Designing a small helical binder for an ArsR-type domain

How can a small protein grip a surface where oily side chains lie among lysines and glutamines? Covering nonpolar groups is favorable, but charged and polar groups pay for leaving water unless they find a partner. That is the problem at this site on an HTH arsR-type domain-containing protein from unclassified Bacteroidota; the sequence may be just one domain of the protein.

Target: MKIVFELTGVNKFQNGGLNGELNGELNKGQQKVFKEIILKPGINASLISKKLNIPFSTVDKHIRVLLKLSIIERRGSKKTGGYYAI

Starting binder, 63 residues: MSSFKELIKALVRILRNSSSGKYSKKELRREIRELRKEFKKAKSANPALIRLAIKLLEELEEA

This is the structural model for those sequences.
Amino acid sequence: MKIVFELTGVNKFQNGGLNGELNGELNKGQQKVFKEIILKPGINASLISKKLNIPFSTVDKHIRVLLKLSIIERRGSKKTGGYYAI
Amino acid sequence: MSSFKELIKALVRILRNSSSGKYSKKELRREIRELRKEFKKAKSANPALIRLAIKLLEELEEA
């Protein structure tokens, strides 16, 4: 049983803005990246890429979506920082 | 209910508990159902985030 019976209407709105604006809906890769951050607070994109066997640039894109949605944050310096669930 | 931020914190807690293996699936299912209900009732400026939360909880229940 699906709890998202209203998705069709929302999908129409989203079709109007296709560029990474799929921000409203996470794909499986984005969900996997979020799970890794939950499991290992402070993990960086490099480790996520290695563990999931997903290209670094793709992981970086997923992280940007998660940041924009305010469900994760980056802490620490640009060099040594990592990602945390809010 | 608390703010939407509190719902996200609850989601994080459930994801961690599911991955730890310290809780039975039955115990987590009740919490998952309750949190899904709370997200369905939530009013947020970001409805896509609500759908993410519901999707993650749904996948967690099926795992």
């Amino acid at each position: 049983m699906k709890i998202v019976f209203e998705l069709t209407g929302v999908n129409k709105f989203q079709n109007g803005g296709l560029n990474g604006e799929l921000n409203g809906e996470l794909n499986k890769g984005q969900q996997k990246v979020f799970k890794e951050i939950i499991l290992k607070p402070g993990i960086n994109a490099s480790l996520i890429s290695k563990k999931l066997n997903i290209p670094f640039s793709t992981v970086d894109k997923h992280i940007r979506v998660l940041l924009k949605l305010s469900i994760i944050e980056r802490r620490g310096s640009k060099k040594t920082g990592g990602y945390y669930a809010i | 209910m608390s703010s939407f931020k509190e719902l996200i914190k609850a989601l994080v807690r459930i994801l961690r508990n599911s991955s730890s293996g310290k809780y039975s699936k039955k115990e987590l299912r009740r919490e998952i159902r309750e949190l899904r209900k709370e997200f369905k009732k939530a009013k947020s400026a970001n409805p896509a985030l609500i759908r993410l939360a519901i999707k993650l909880l749904e996948e967690l229940e099926e795992a």

All structures and outcomes here come from computer prediction, with no laboratory measurement behind them. Each step makes one or more substitutions in the binder and is compared with the working design, the best so far. The starting binder has no reliably predicted position on the target, so its contacts are unknown.

What does R16Y do in the binder's first helix? Arg16 has no known partner. With an aromatic ring replacing its positive charge, predicted affinity decreases, and the substitution is dropped. The binder still has no dependable placement, so contacts offer no explanation.

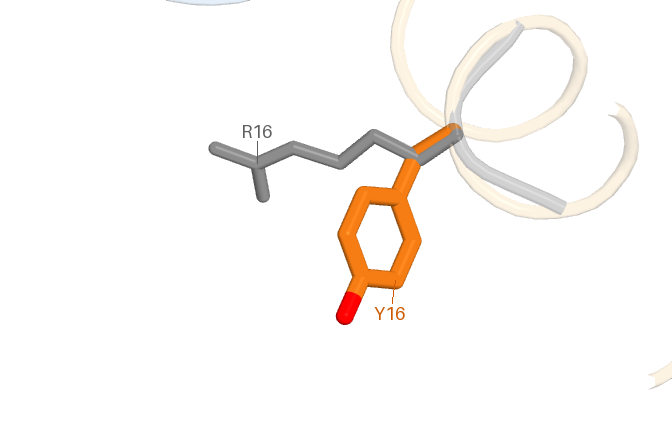
R16Y, with the old binder overlaid on the new pose and no target residue near enough to draw; close-ups show old side chains in gray, new ones in orange and target residues in blue. The close-ups each come from a single predicted structure, whose polar contacts are dashed; a bond that most other predictions lack is treated as absent in the text.

How does V12N+R36M+N46F fare? Val12 is in the first helix, Arg36 in the second and Asn46 in a loop, all without established contacts. Computed binding goes down, and the starting sequence stays. The docking remains uncertain, and no single substitution can be blamed.

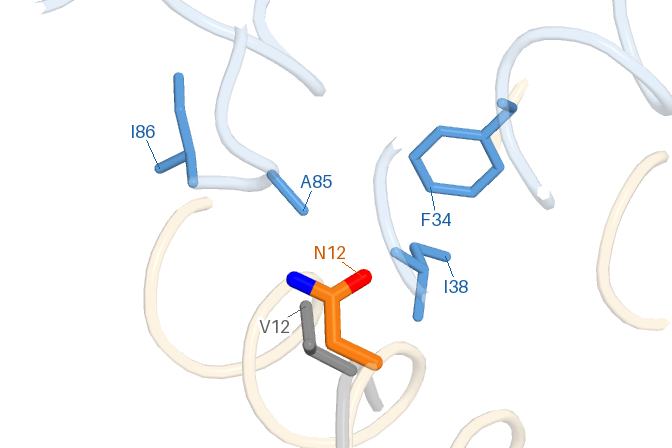
V12N with target Phe34, Ile38, Ala85 and Ile86.

What about I8F+S19G+L56H? Ile8 and Ser19 lie in the first helix and Leu56 in the third, again with no known partners. Predicted binding is reduced, so the set is discarded. Glycine tends to loosen helices and histidine is more polar than leucine, but without a trustworthy pose these are only possible causes.

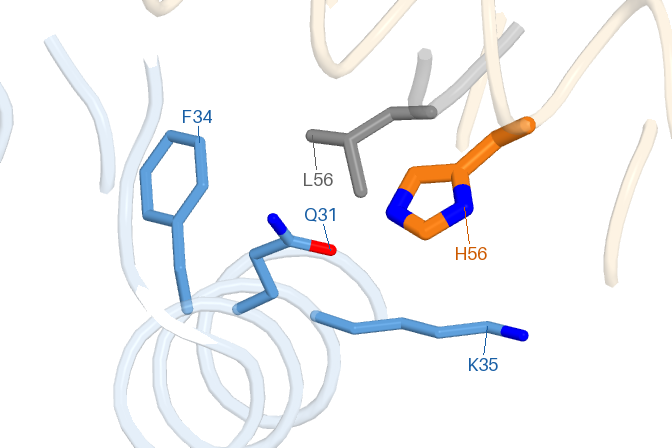
L56H with target Gln31, Phe34 and Lys35.

What follows from reversing a charge with K5E? Lys5, early in the first helix, has no assigned contact. Predicted binding is essentially unchanged, and lysine stays. The binder's position is still unresolved.

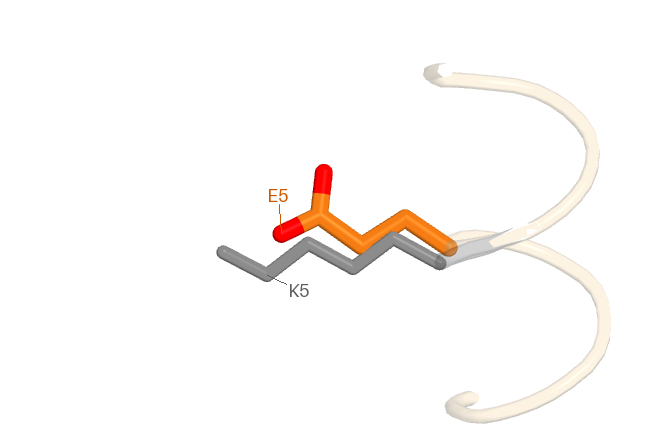
K5E, with the old binder overlaid on the new pose and no target residue within drawing range.

Does L52V matter in the third helix? What Leu52 touches is unknown. Computed binding stays about level, and the substitution is not adopted. The shorter, branched side chain leaves the docking as uncertain as before.

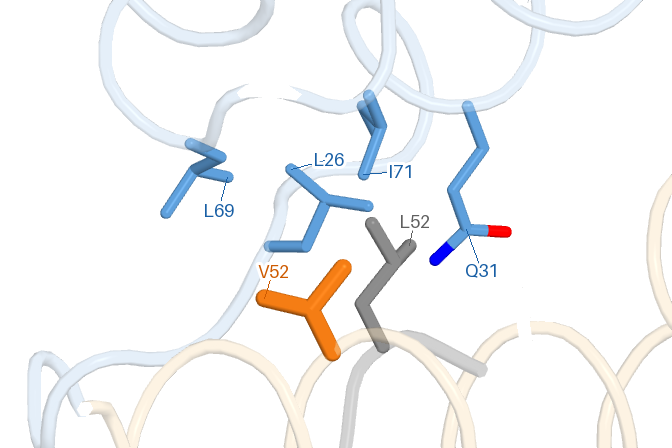
L52V with target Leu26, Gln31, Leu69 and Ile71.

What does L60E do near the end of that helix? Leu60 has no defined partner either. Predicted affinity increases, and this becomes the working design. The binder now takes a credible pose, with Glu60 forming a salt bridge to target Lys35. Pairing opposite charges probably helps settle it in one orientation.

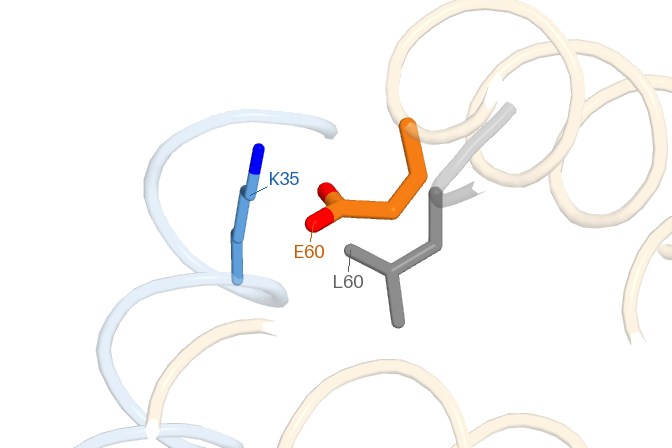
L60E with target Lys35.

How does R16L fare in this setting? Binder Arg16 rests against target Ile38 and hydrogen-bonds to its backbone. Computed binding goes down, so arginine stays. The variant has no dependable pose. Leucine can pack but its side chain cannot donate a hydrogen bond, and together with the tyrosine result this suggests that arginine's long, polar reach suits the position.

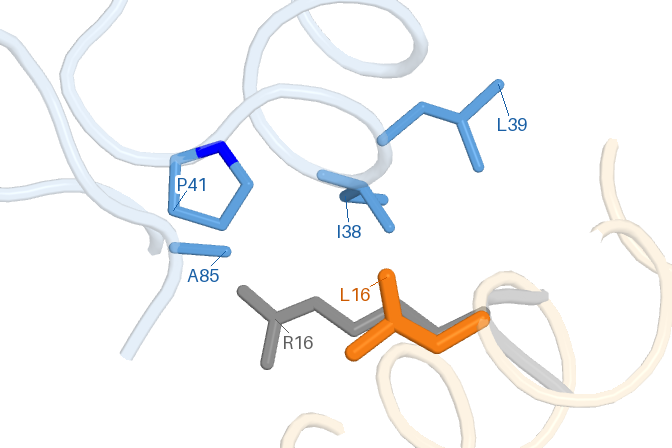
R16L, overlaid on the earlier pose, with target Ile38, Leu39, Pro41 and Ala85.

And K5E, applied to the present working design? Binder Lys5 lies against target Ile86. This time predicted binding is reduced, and the substitution is rejected. Glu5 finds no steady partner, and the binder shifts: Leu52 gains target Ile71, while Val12, Arg16 and Leu49 lose their packing on target Ala85, Ile38 and Leu69, respectively. Lysine's longer hydrocarbon stem may suit Ile86 better, a difference that would not show while the binder lacked a settled pose.

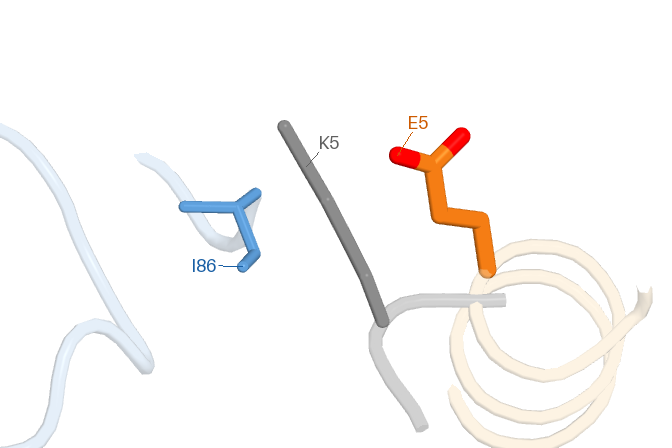
K5E with target Ile86.

What happens with I8L+K40R+L56F? Binder Ile8 touches target Ile71 and Ile86, Lys40 in the second helix has no steady contact, and Leu56 meets target Phe34. Predicted binding is improved, and all three are carried forward. Leu8 keeps Ile71, Arg40 stays uninvolved, and Phe56 spreads across target Gln31, Phe34 and Lys35. As the pose adjusts, binder Arg51 forms a salt bridge with target Glu25, Lys55 hydrogen-bonds to target Gln31, and Arg16 trades its backbone bond for packing on target Pro41. The broad ring is a plausible contributor, though this step does not isolate it.

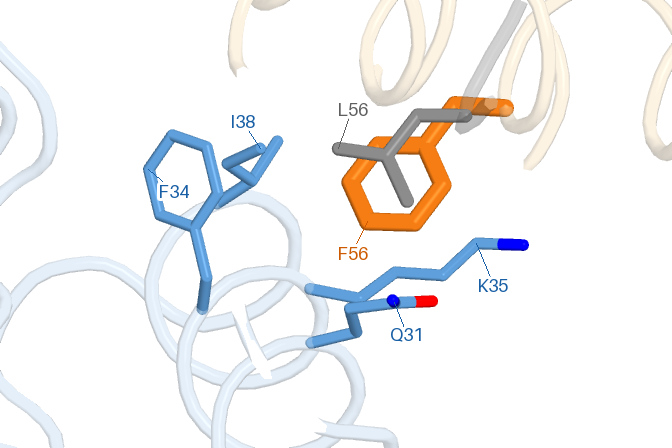
L56F with target Gln31, Phe34, Lys35 and Ile38.

What if F56H puts a different ring there? Binder Phe56 covers target Gln31, Phe34 and Lys35. Predicted affinity decreases sharply, and phenylalanine is retained. With histidine, the binder can no longer be placed reliably. The patch seems to prefer a nonpolar side chain to a polar ring, which also fits the earlier set containing L56H.

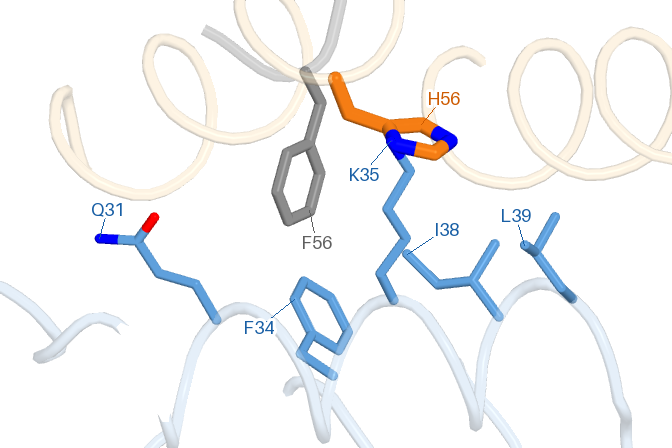
F56H, overlaid on the earlier pose, with target Gln31, Phe34, Lys35, Ile38 and Leu39.

How does the third helix respond to E59R? Binder Glu59 makes a salt bridge with target Lys35. Computed binding goes down steeply, so glutamate stays. No convincing pose remains, probably because an attraction to the lysine has become a repulsion.

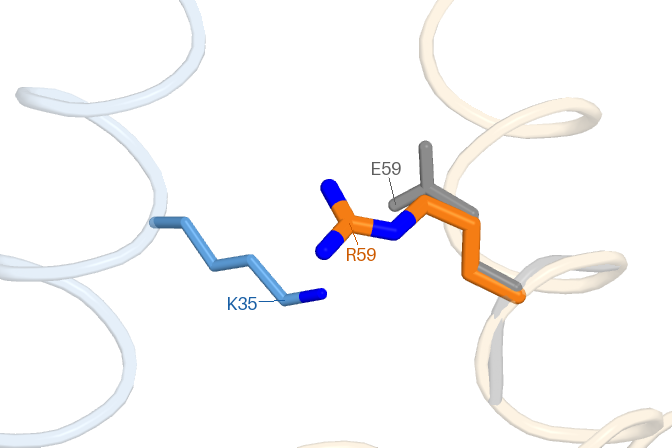
E59R, overlaid on the earlier pose, with target Lys35.

What comes of K9E+L49H+E59S? Binder Lys9, in the first helix, touches target Ile86; Leu49, in the third, touches target Ile71; and Glu59 pairs with target Lys35. Predicted binding is greatly reduced, and none is kept. The placement again becomes uncertain. Serine cannot make the salt bridge, and the other substitutions alter side chains lying on nonpolar residues, so any of them could contribute.

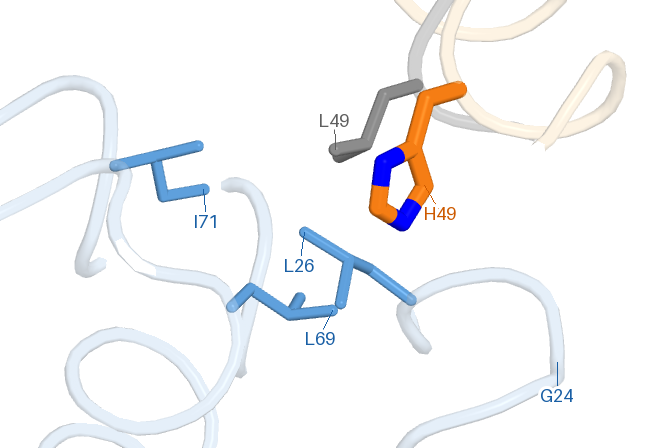
L49H, overlaid on the earlier pose, with target Gly24, Leu26, Leu69 and Ile71.

How does L15V+E59G+E60A fare? Binder Leu15, in the first helix, sits on target Ile38, while Glu59 bridges to target Lys35 and Glu60 now only grazes it. There is a large decrease in predicted affinity, and the working design stands. Val15 touches target Lys35 and Ile38, Gly59 just brushes target Gln31, and Ala60 has no steady contact. The binder moves, regaining Arg16's backbone bond but losing Arg51's salt bridge. Removing both acids near Lys35 is a likely cause, though glycine may also weaken the helix.

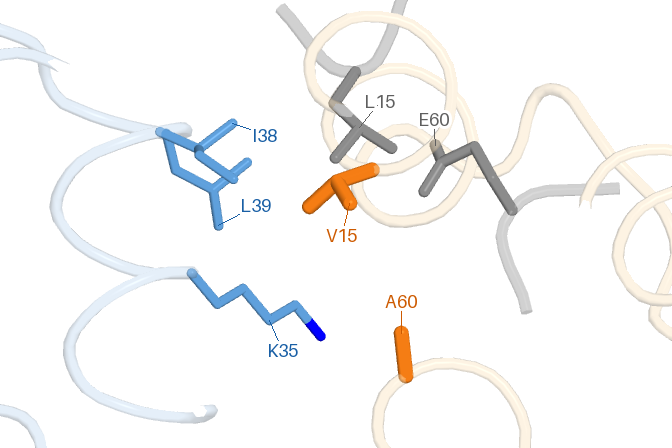
L15V and E60A with target Lys35, Ile38 and Leu39.

What does L8Y do? Binder Leu8 packs against target Ile71. Computed binding goes down by a wide margin, and leucine is kept. Tyr8 reaches target Phe34, Ala85 and Ile86 instead, and in the shifted pose binder Lys5 loses target Ile86. The bulky ring may displace the first helix, in line with the earlier set containing I8F. Touching more residues need not mean fitting better.

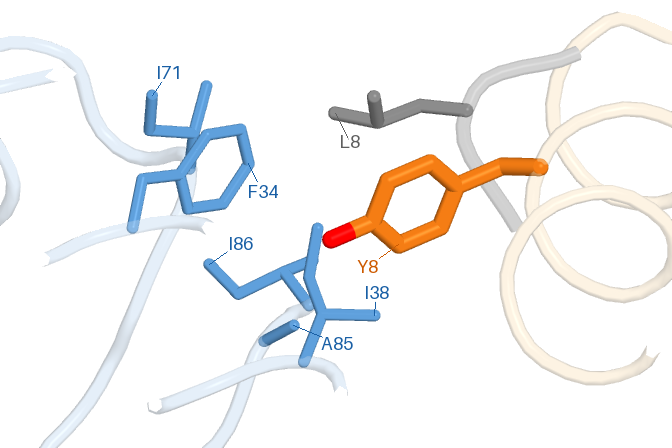
L8Y with target Phe34, Ile38, Ile71, Ala85 and Ile86.

What is the effect of K5R+L49A+L52F? Binder Lys5 touches target Ile86, Leu49 touches target Ile71, and Leu52 meets target Leu26, Gln31 and Phe34. Predicted affinity increases, making this the working design. Arg5 only skims Ile86, Ala49 meets target Leu69, and Phe52 nestles among target Gln30, Gln31, Phe34, Leu66, Leu69 and Ile71. In the new pose, binder Phe4 gains target Ile71, Leu11 gains target Phe34 and Arg16 recovers its backbone bond, while Arg51's salt bridge and some packing by Leu15 and Arg16 disappear. Shrinking position 49 may make room for the ring one turn away, but the effects cannot be separated.

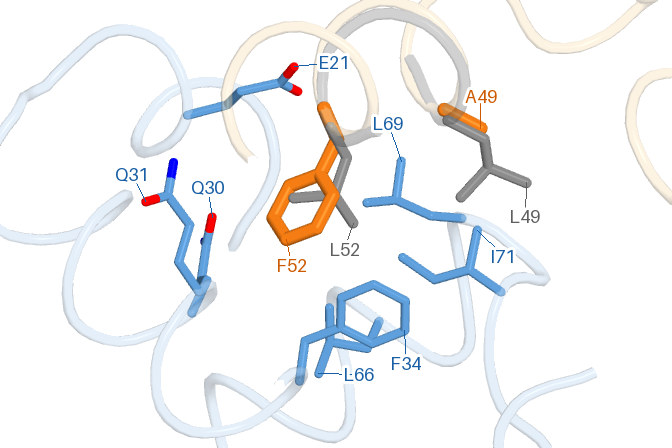
L52F and L49A, with the old binder overlaid on the new pose, among target residues including Gln31, Phe34, Leu66, Leu69 and Ile71.

Where does K9N+S19G+F52L lead? Binder Lys9 grazes target Ile86, Ser19 rests on target Leu39, and Phe52 fills the patch around target Phe34, Leu66 and Ile71. Predicted binding is much reduced, and the set is rejected. Asn9 and Gly19 have no steady contacts, and Leu52 returns to target Leu26, Gln31 and Phe34. The first helix slides, with binder Phe4 and Leu8 leaving target Ile71. Losing the ring's reach probably matters, although the other substitutions may share responsibility.

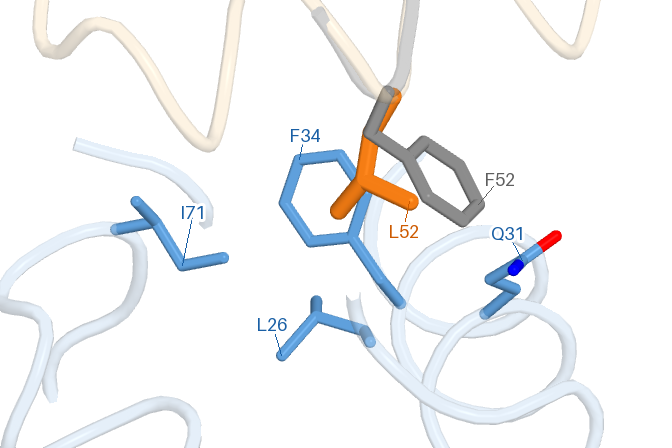
F52L, with the old binder overlaid on the new pose, beside target Leu26, Gln31, Phe34 and Ile71.

What does A63Q do at the binder's tail? Ala63 has no steady contact with the target. Computed binding goes up, and glutamine joins the working design. Gln63 makes only glancing contact with target Lys35, while binder Phe56 loses a contact with target Ile38. These small changes do not clearly explain the gain.

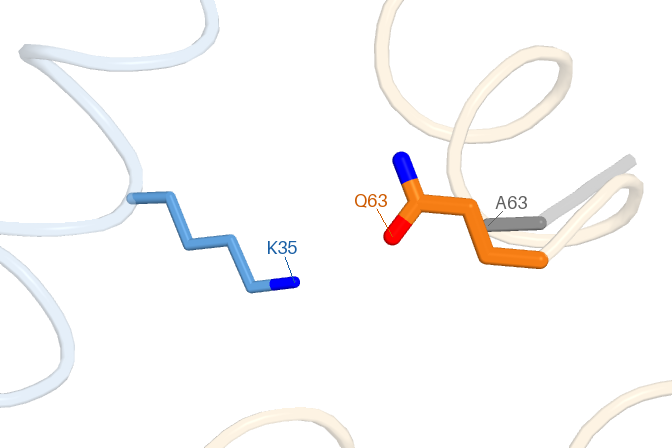
A63Q with target Lys35.

And what of M1P+A53L+K55N? Binder Met1, at the chain's start, and Ala53, in the third helix, have no steady contacts, while Lys55 brushes target Gln31. Predicted binding is improved, and all three are kept. Pro1 remains uninvolved and Asn55 still brushes Gln31, but Leu53 now packs against target Phe34 and Ile71. Binder Phe4 and Ala49 lose target Ile71 and Leu69, respectively. Leucine filling nonpolar space beside Phe52 is the likeliest explanation, though it is not tested alone.

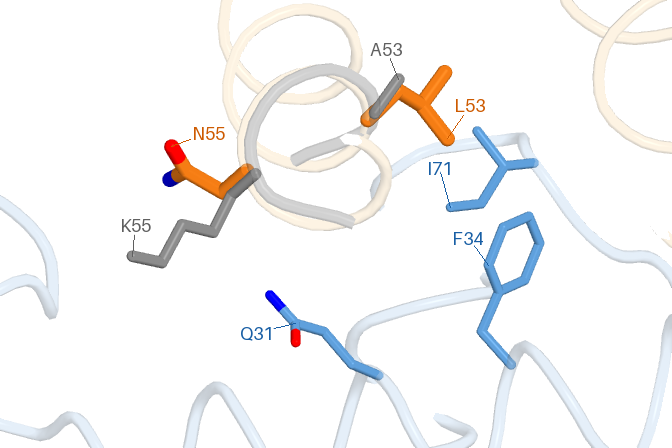
A53L and K55N with target Gln31, Phe34 and Ile71.

That design is the best overall, with a confidently modelled interface and predicted binding far better than at the start. It carries M1P+K5R+I8L+K40R+L49A+L52F+A53L+K55N+L56F+L60E+A63Q.

Final binder: PSSFRELLKALVRILRNSSSGKYSKKELRREIRELRKEFRKAKSANPAAIRFLINFLEEEEEQ

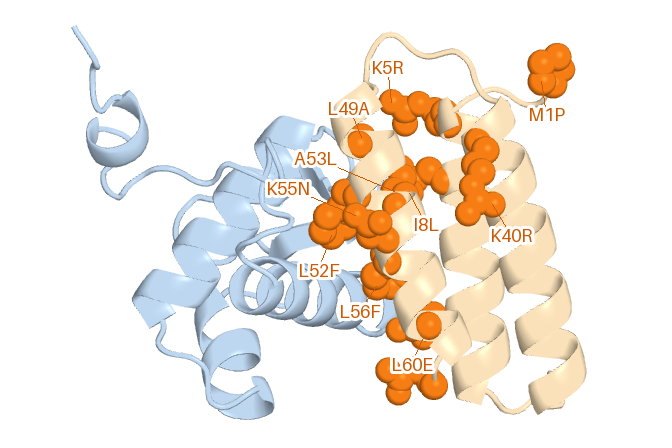
The final complex, with the target in pale blue, the binder in pale orange and side chains that differ from the start as orange spheres.

What, then, does this target want? The predictions favor a nonpolar face on the binder's third helix, with phenylalanines at 52 and 56 and leucine at 53, covering target Phe34 and nearby Gln31, Leu66, Leu69 and Ile71. At its edge they favor acids near target Lys35: in the final model binder Glu60 makes the salt bridge, while Glu59 rests against target Gln31.

On the first helix, they favor aliphatic side chains of moderate size, with Leu8 on target Ile71 and Ile86, and Val12 and Leu15 on target Ile38. Binder Arg16 hydrogen-bonds to the backbone of target Ile38, Ser19 touches target Leu39, and the loop residue Asn46 hydrogen-bonds to the backbone of target Leu69, though the last two are never varied alone. The predictions argue against tyrosine at binder position 8, glutamate at 5, leucine or tyrosine at 16, histidine at 56, and a positive charge at 59 facing the target's lysine.